# Interface replacements in a minibinder against an Actinomycetes amidohydrolase

The surface covered by the binder consisted of a strand, a short loop and an adjacent helix near the C-terminus of a nicotinamide-nucleotide amidohydrolase family protein from an Actinomycetes bacterium. It offered leucines, alanines and a tyrosine for nonpolar packing, alongside polar and charged groups.

Target sequence: MSNALFEQLLTDLEAHHYKLAIAESLTGGLLSSNFVSVTGASSVYLGSVIAYQDSVKQNLLGVSSQLLEQKGAVSSEVAIAMAAGATSLFSRETDTPAERIVALATTGMASPADESAASGGSEAKPAGLVFVAVQLPGREAQCLQLNLAGGRNQVREAAAEAAAYLLQSELQKID

Starting minibinder, 69 residues: MDELQKGFEKFSKLVRPDVSEEEFKKQLKKLLKEIEDPRTLKTIAYVIGKNRGISDEEIEEMIEEALKQ

The binder met this surface mainly through helices 1 and 3. Below, residues numbered above 69 belong to the target, and the others to the binder. All structures and binding changes were predicted computationally, and none was observed experimentally. Each round modified the best design so far, termed the reference, and was judged against it.

## Round 1: Q5S+F8Y+R39H

Binder Q5 hydrogen-bonded to the backbone of target Q145, F8 rested on L144 and L146, and R39 lay against Q172. For Q5S+F8Y+R39H, the model expected binding to fall, and the starting design remained the reference. The variant could not be placed reliably, so no contacts were available to explain the loss.

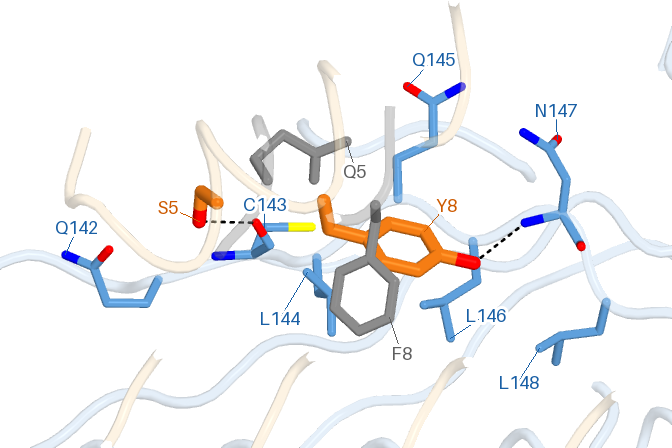
F8Y and Q5S beside target residues Q142 to L148, with old side chains in gray, new ones in orange and the target's in blue. Dashes in these pictures mark polar contacts in a single prediction; the text counts only contacts that most of the models share.

## Round 2: F8Y+N51H

F8 covered the strand leucines, while N51 in helix 3 touched target L148, A149 and A158 and hydrogen-bonded to the A149 backbone. When F8Y+N51H was modeled, the complex was strongly destabilized, and the pair was discarded. No dependable binding arrangement emerged. Either larger side chain may have fitted poorly.

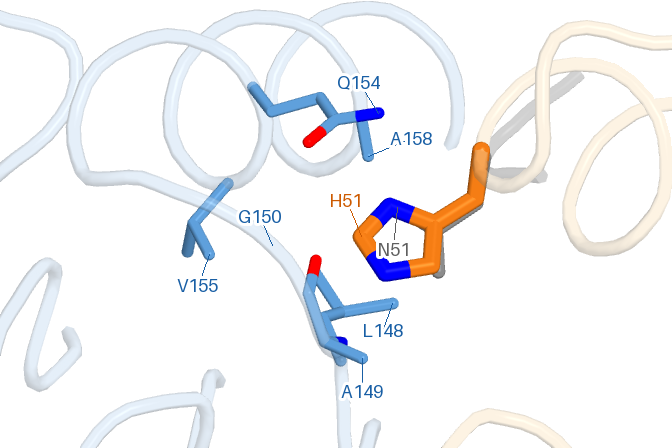
N51H near target L148, A149, Q154 and A158.

## Round 3: S12N

S12 in helix 1 only grazed target N147. What S12N did, in the prediction, was boost binding, and the variant became the reference. N12 hydrogen-bonded to N147 and the Q145 backbone, while Q5 lost its own bond to that backbone. The longer amide probably reached strand partners that serine could not.

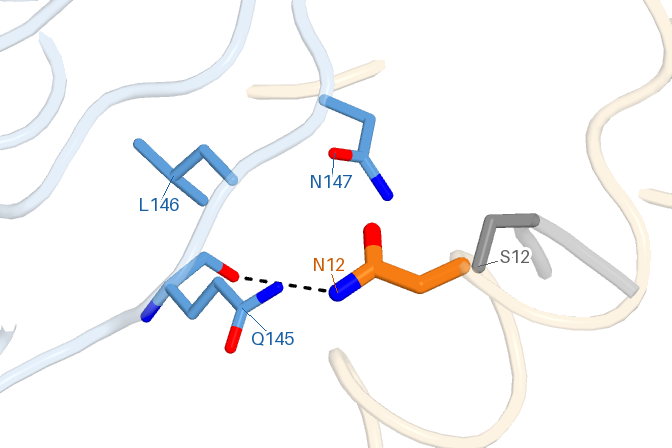
S12N beside target Q145, L146 and N147.

## Round 4: R39L+K50R+D56E

In helix 3, R39 touched target Q172 and K50 touched E161; D56 in helix 4 had no lasting target contact. For R39L+K50R+D56E, the model expected binding to rise sharply, and all three were carried forward. L39 settled against S169, R50 formed a salt bridge with E161, and V47 gained contact with E161. Since E56 stayed unengaged, charge pairing and leucine packing were the likelier contributors, although neither was isolated.

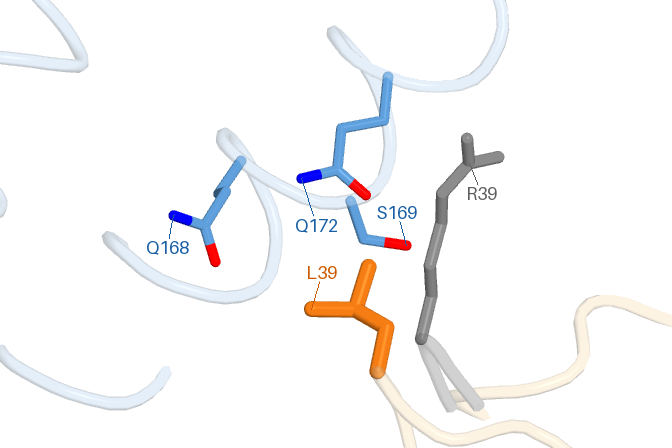
R39L beside target Q168, S169 and Q172.

## Round 5: D2I+Y46L+R50Q

D2, in the binder's N-terminal loop, formed a salt bridge with target K173 near the like-charged E170. Y46 lay on Y165, and R50 paired with E161. When D2I+Y46L+R50Q was modeled, the complex was greatly destabilized, so the reference stood. L46 still met Y165, but I2 and Q50 merely brushed the target. Losing both salt bridges was a plausible cause.

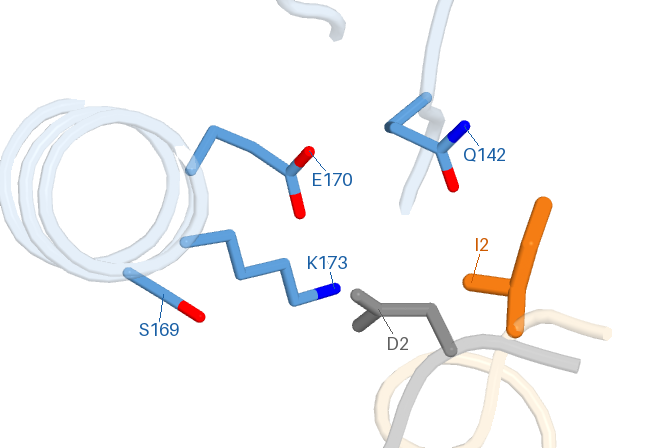
D2I with target Q142, E170 and K173.

## Round 6: F8Y+N12H+R50E

F8 rested on target L144 and L146, N12 bonded to Q145 and N147, and R50 paired with E161. The predicted effect of F8Y+N12H+R50E was to reduce binding severely, and the set was dropped. The binder shifted, with Y8 leaving L144 and bonding to the N147 backbone, while H12 lacked the asparagine's hydrogen bonds. E50 bonded to Y165 but placed a negative charge beside E161, probably adding repulsion to these losses.

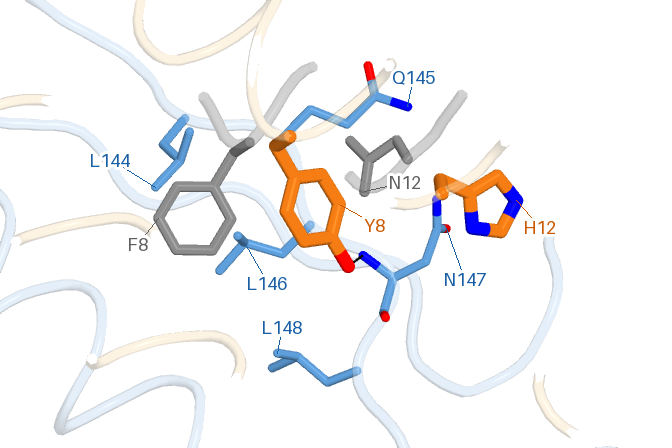
F8Y and N12H along target residues L144 to L148.

## Round 7: T43A+I48M

In helix 3, T43 lay against target Y165, and I48 scarcely reached L148. For T43A+I48M, the model expected binding to rise, and both entered the reference. A43 retained Y165, M48 packed against L148, L4 gained S169, and L39 gained Q168 and Q172. A smaller residue facing the tyrosine and a longer, flexible one facing the leucine may together have seated the helix better.

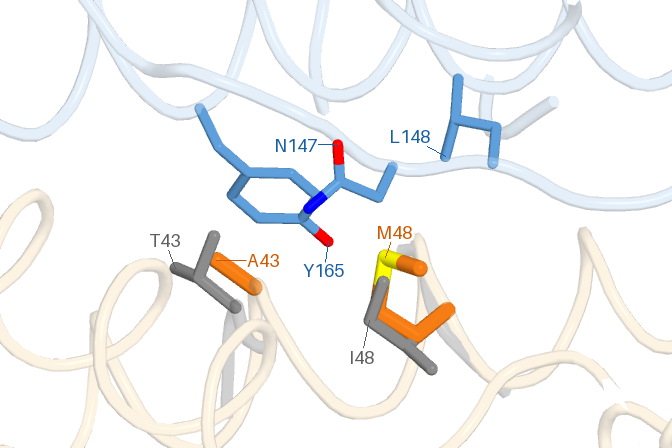
T43A and I48M with target N147, L148 and Y165.

## Round 8: L4R+Q5M+N51R

L4 nestled among target L144, L166 and S169, Q5 skimmed the strand, and N51 bonded to the A149 backbone. When L4R+Q5M+N51R was modeled, the complex was heavily destabilized, and none was kept. The variant's placement was uncertain, but long, charged arginines would plausibly suit neither of these largely nonpolar sites.

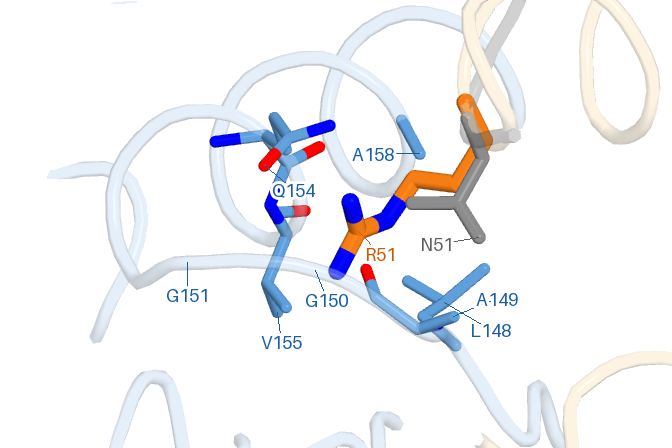
N51R near target L148, A149 and Q154, with the variant overlaid on the earlier design's pose.

## Round 9: L39Y+Y46L+V47M

Along the target helix, L39 touched Q168, S169 and Q172, Y46 touched Y165, and V47 touched E161, A162 and Y165. What L39Y+Y46L+V47M did, computationally, was reduce binding greatly, leaving the reference unchanged. Y39 added hydrogen bonds to Q168 and the Y165 backbone, and M47 kept the valine's partners, but L46 nearly lost Y165 and N51 lost A158. Poorer packing may have outweighed the new bonds.

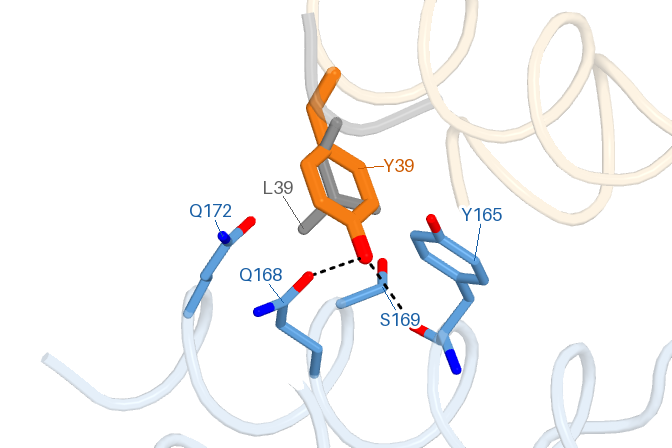
L39Y beside target Y165, Q168, S169 and Q172.

## Round 10: K33L

K33 in helix 2 made no persistent contact with the target. For K33L, the model expected binding to hold about level, and the reference kept its lysine. L33 likewise found no partner, which probably explained why removing the charge mattered little.

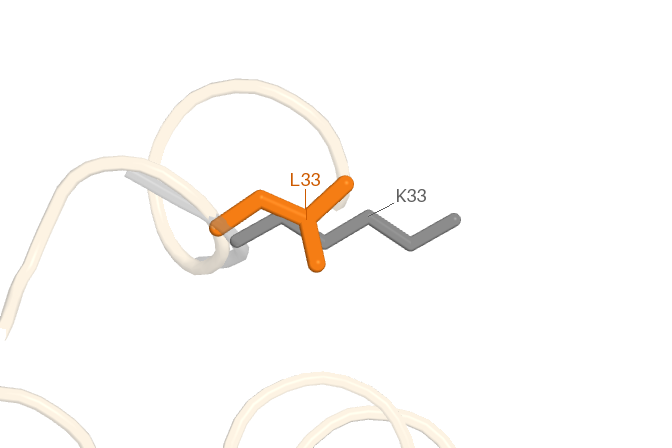
K33L, with no target residue near enough to be drawn.

## Round 11: L4S+Q5F+V47L

L4 contacted target L144, L166 and S169, Q5 brushed the strand, and V47 sat against E161, A162 and Y165. When L4S+Q5F+V47L was modeled, the complex was strongly destabilized, and the variant was set aside. S4 disengaged, F5 took over L144 and S169, and L47 extended to A158. The binder moved, losing the salt bridge from D2 to K173 and the bond from N12 to Q145, for which the new packing apparently did not compensate.

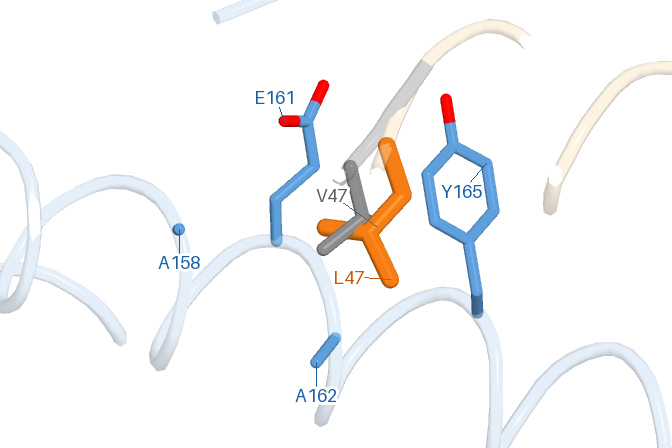
V47L against target A158, E161, A162 and Y165.

## Round 12: M48L+N51L

M48 rested on target L148, and N51 combined nearby packing with its bond to the A149 backbone. In essence, M48L+N51L reduced predicted binding, and neither was retained. L48 hardly reached L148, while L51 added Q154 and V155 but could not form the hydrogen bond. Broader nonpolar contact seemingly did not repay the two losses.

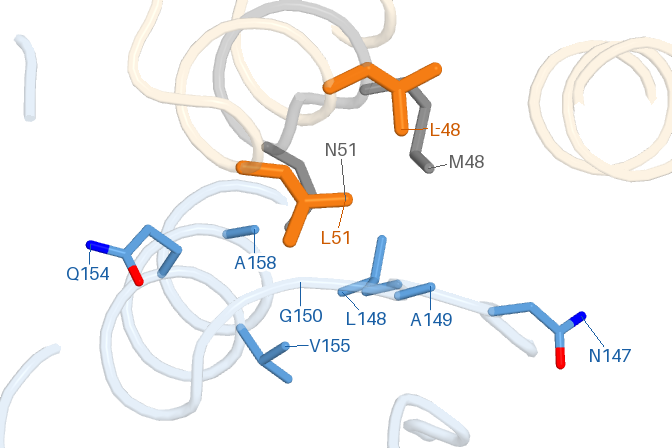
N51L and M48L near target L148, A149, Q154, V155 and A158.

## Round 13: F11A+V19L+K42R

F11 in helix 1, V19 in a loop and K42 in helix 3 all lacked stable target contacts. For F11A+V19L+K42R, the model expected binding to rise, and this variant became the reference. Of the three, only R42 reached the target, grazing Y165. Elsewhere, Q5 gained bonds to Q142 and the C143 backbone, and N12 gained L146 but lost a bond to N147; M48 left L148, and L4 left S169. These mixed changes did not clearly explain the gain.

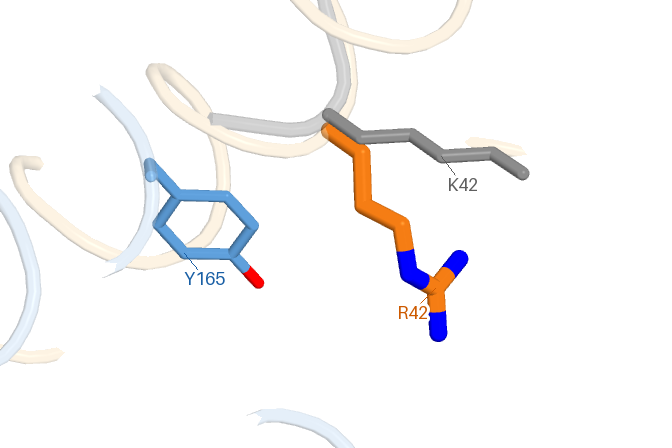
K42R near target Y165.

## Round 14: D2E+L4Q

D2 paired with target K173, and L4 lay against L144 and L166. When D2E+L4Q was modeled, the complex was destabilized, so the reference was retained. E2 lost the salt bridge despite keeping its charge. Q4 still touched L144 and bonded to the L166 backbone, but Q5 lost its strand bonds. The new bond was probably a poor exchange for the lost interactions.

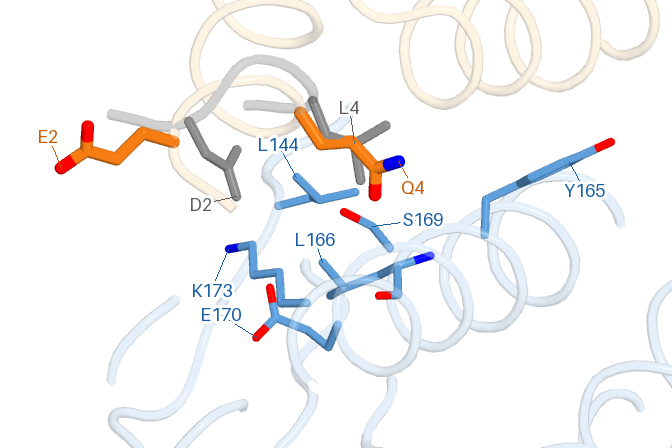
L4Q and D2E with target L144, L166, E170 and K173.

## Round 15: V47F

V47 faced target E161, A162 and Y165. What V47F did, according to the model, was cut binding sharply, and valine stayed. F47 kept A162 but otherwise turned to L146, L148 and A158, while L39 lost S169, Y46 lost Y165 and N51 lost A158. The ring was probably too bulky to let the rest of helix 3 lie closely against the target.

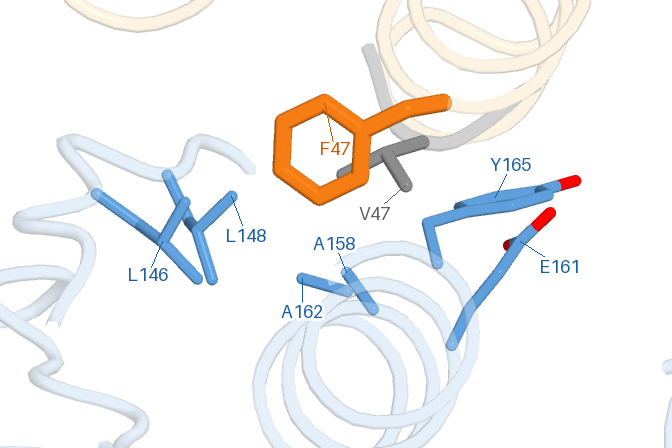
V47F among target L146, L148, A158, A162 and Y165.

## Round 16: D2I+L4N+F8M

D2 paired with target K173, while L4 and F8 together covered L144, L146 and L166. For D2I+L4N+F8M, the model expected binding to fall steeply, and the set was rejected. No trustworthy arrangement was obtained, although removing a charge partner while altering both nonpolar anchors could account for the decline.

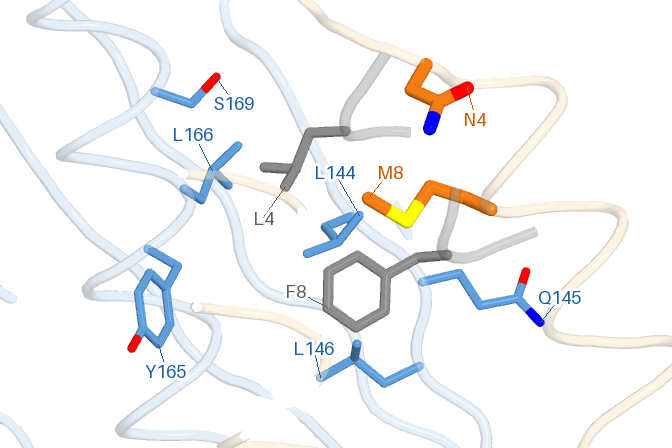
F8M and L4N near target L144, L146 and L166, with the variant superimposed on the earlier design's pose.

## Round 17: D2N+N12H+L39F

D2 bridged to target K173, N12 bonded to the Q145 and N147 backbones, and L39 touched Q168, S169 and Q172. When D2N+N12H+L39F was modeled, the complex was greatly destabilized, and the reference stood. H12 preserved the asparagine's contacts, but N2 traded the salt bridge for a bond to Q142, and F39 retained only Q172. The contacts thus pointed to positions 2 and 39, without clearing histidine.

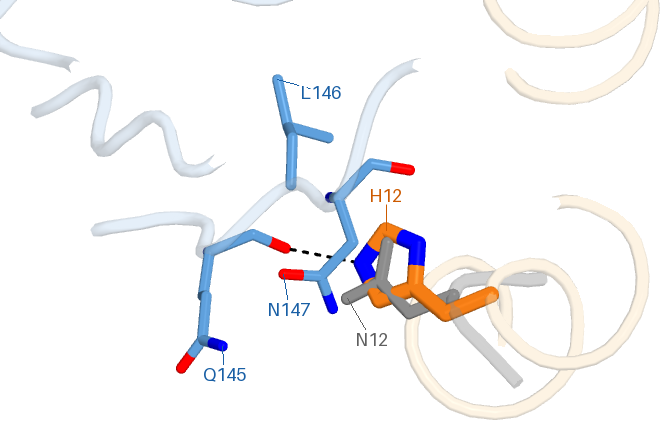
N12H beside target Q145, L146 and N147.

## Round 18: L4H+F8L

L4 contacted target L144 and L166, and F8 contacted L144 and L146. The computed effect of L4H+F8L was to reduce binding severely, and the pair was not adopted. The binder had no well-defined position. A more polar residue at 4 and a smaller one at 8 may have covered the leucines inadequately.

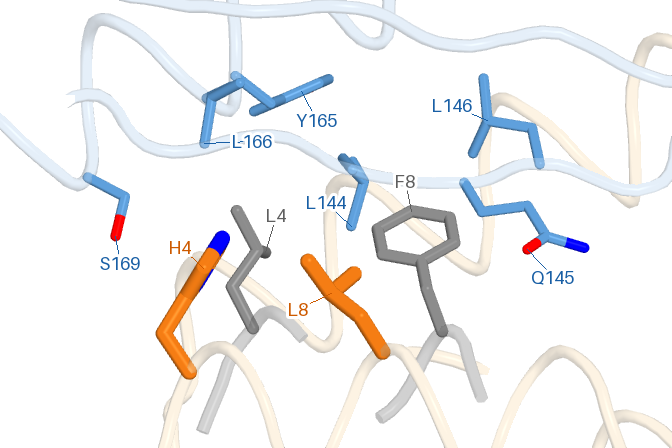
L4H and F8L near target L144, L146 and L166, with the variant overlaid on the earlier design's pose.

## The final design and what the target favored

The best design was the reference from round 13, with predicted binding far better than at the start. It carried F11A+S12N+V19L+R39L+K42R+T43A+I48M+K50R+D56E, and its interface was modeled with confidence.

Final sequence: MDELQKGFEKANKLVRPDLSEEEFKKQLKKLLKEIEDPLTLRAIAYVMGRNRGISEEEIEEMIEEALKQ

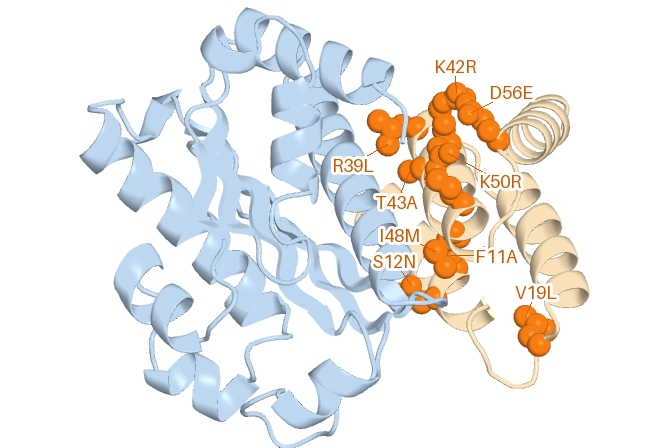
The final complex, with the target in pale blue, the binder in pale orange and side chains differing from the start as orange spheres.

Along the target strand, the predictions favored nonpolar L4 and F8 over target L144, L146 and neighboring L166, with asparagine at 12 to hydrogen-bond to the backbone. At the target loop they favored another asparagine, N51, bonded to A149. Every variant altering position 4, 8 or 51 fared worse, although always in combination with other replacements.

Along the target helix, they favored leucine at 39, a small residue at 43 and tyrosine at 46 against Y165, and compact valine at 47. Complementary charges completed the interface, with R50 facing E161 and D2 facing K173. The clearest evidence, from single replacements, was for asparagine at 12 and against an aromatic ring at 47. More tentatively, the predictions argued against polar residues at 4, loss of either salt bridge, and new contacts gained at the expense of the existing fit.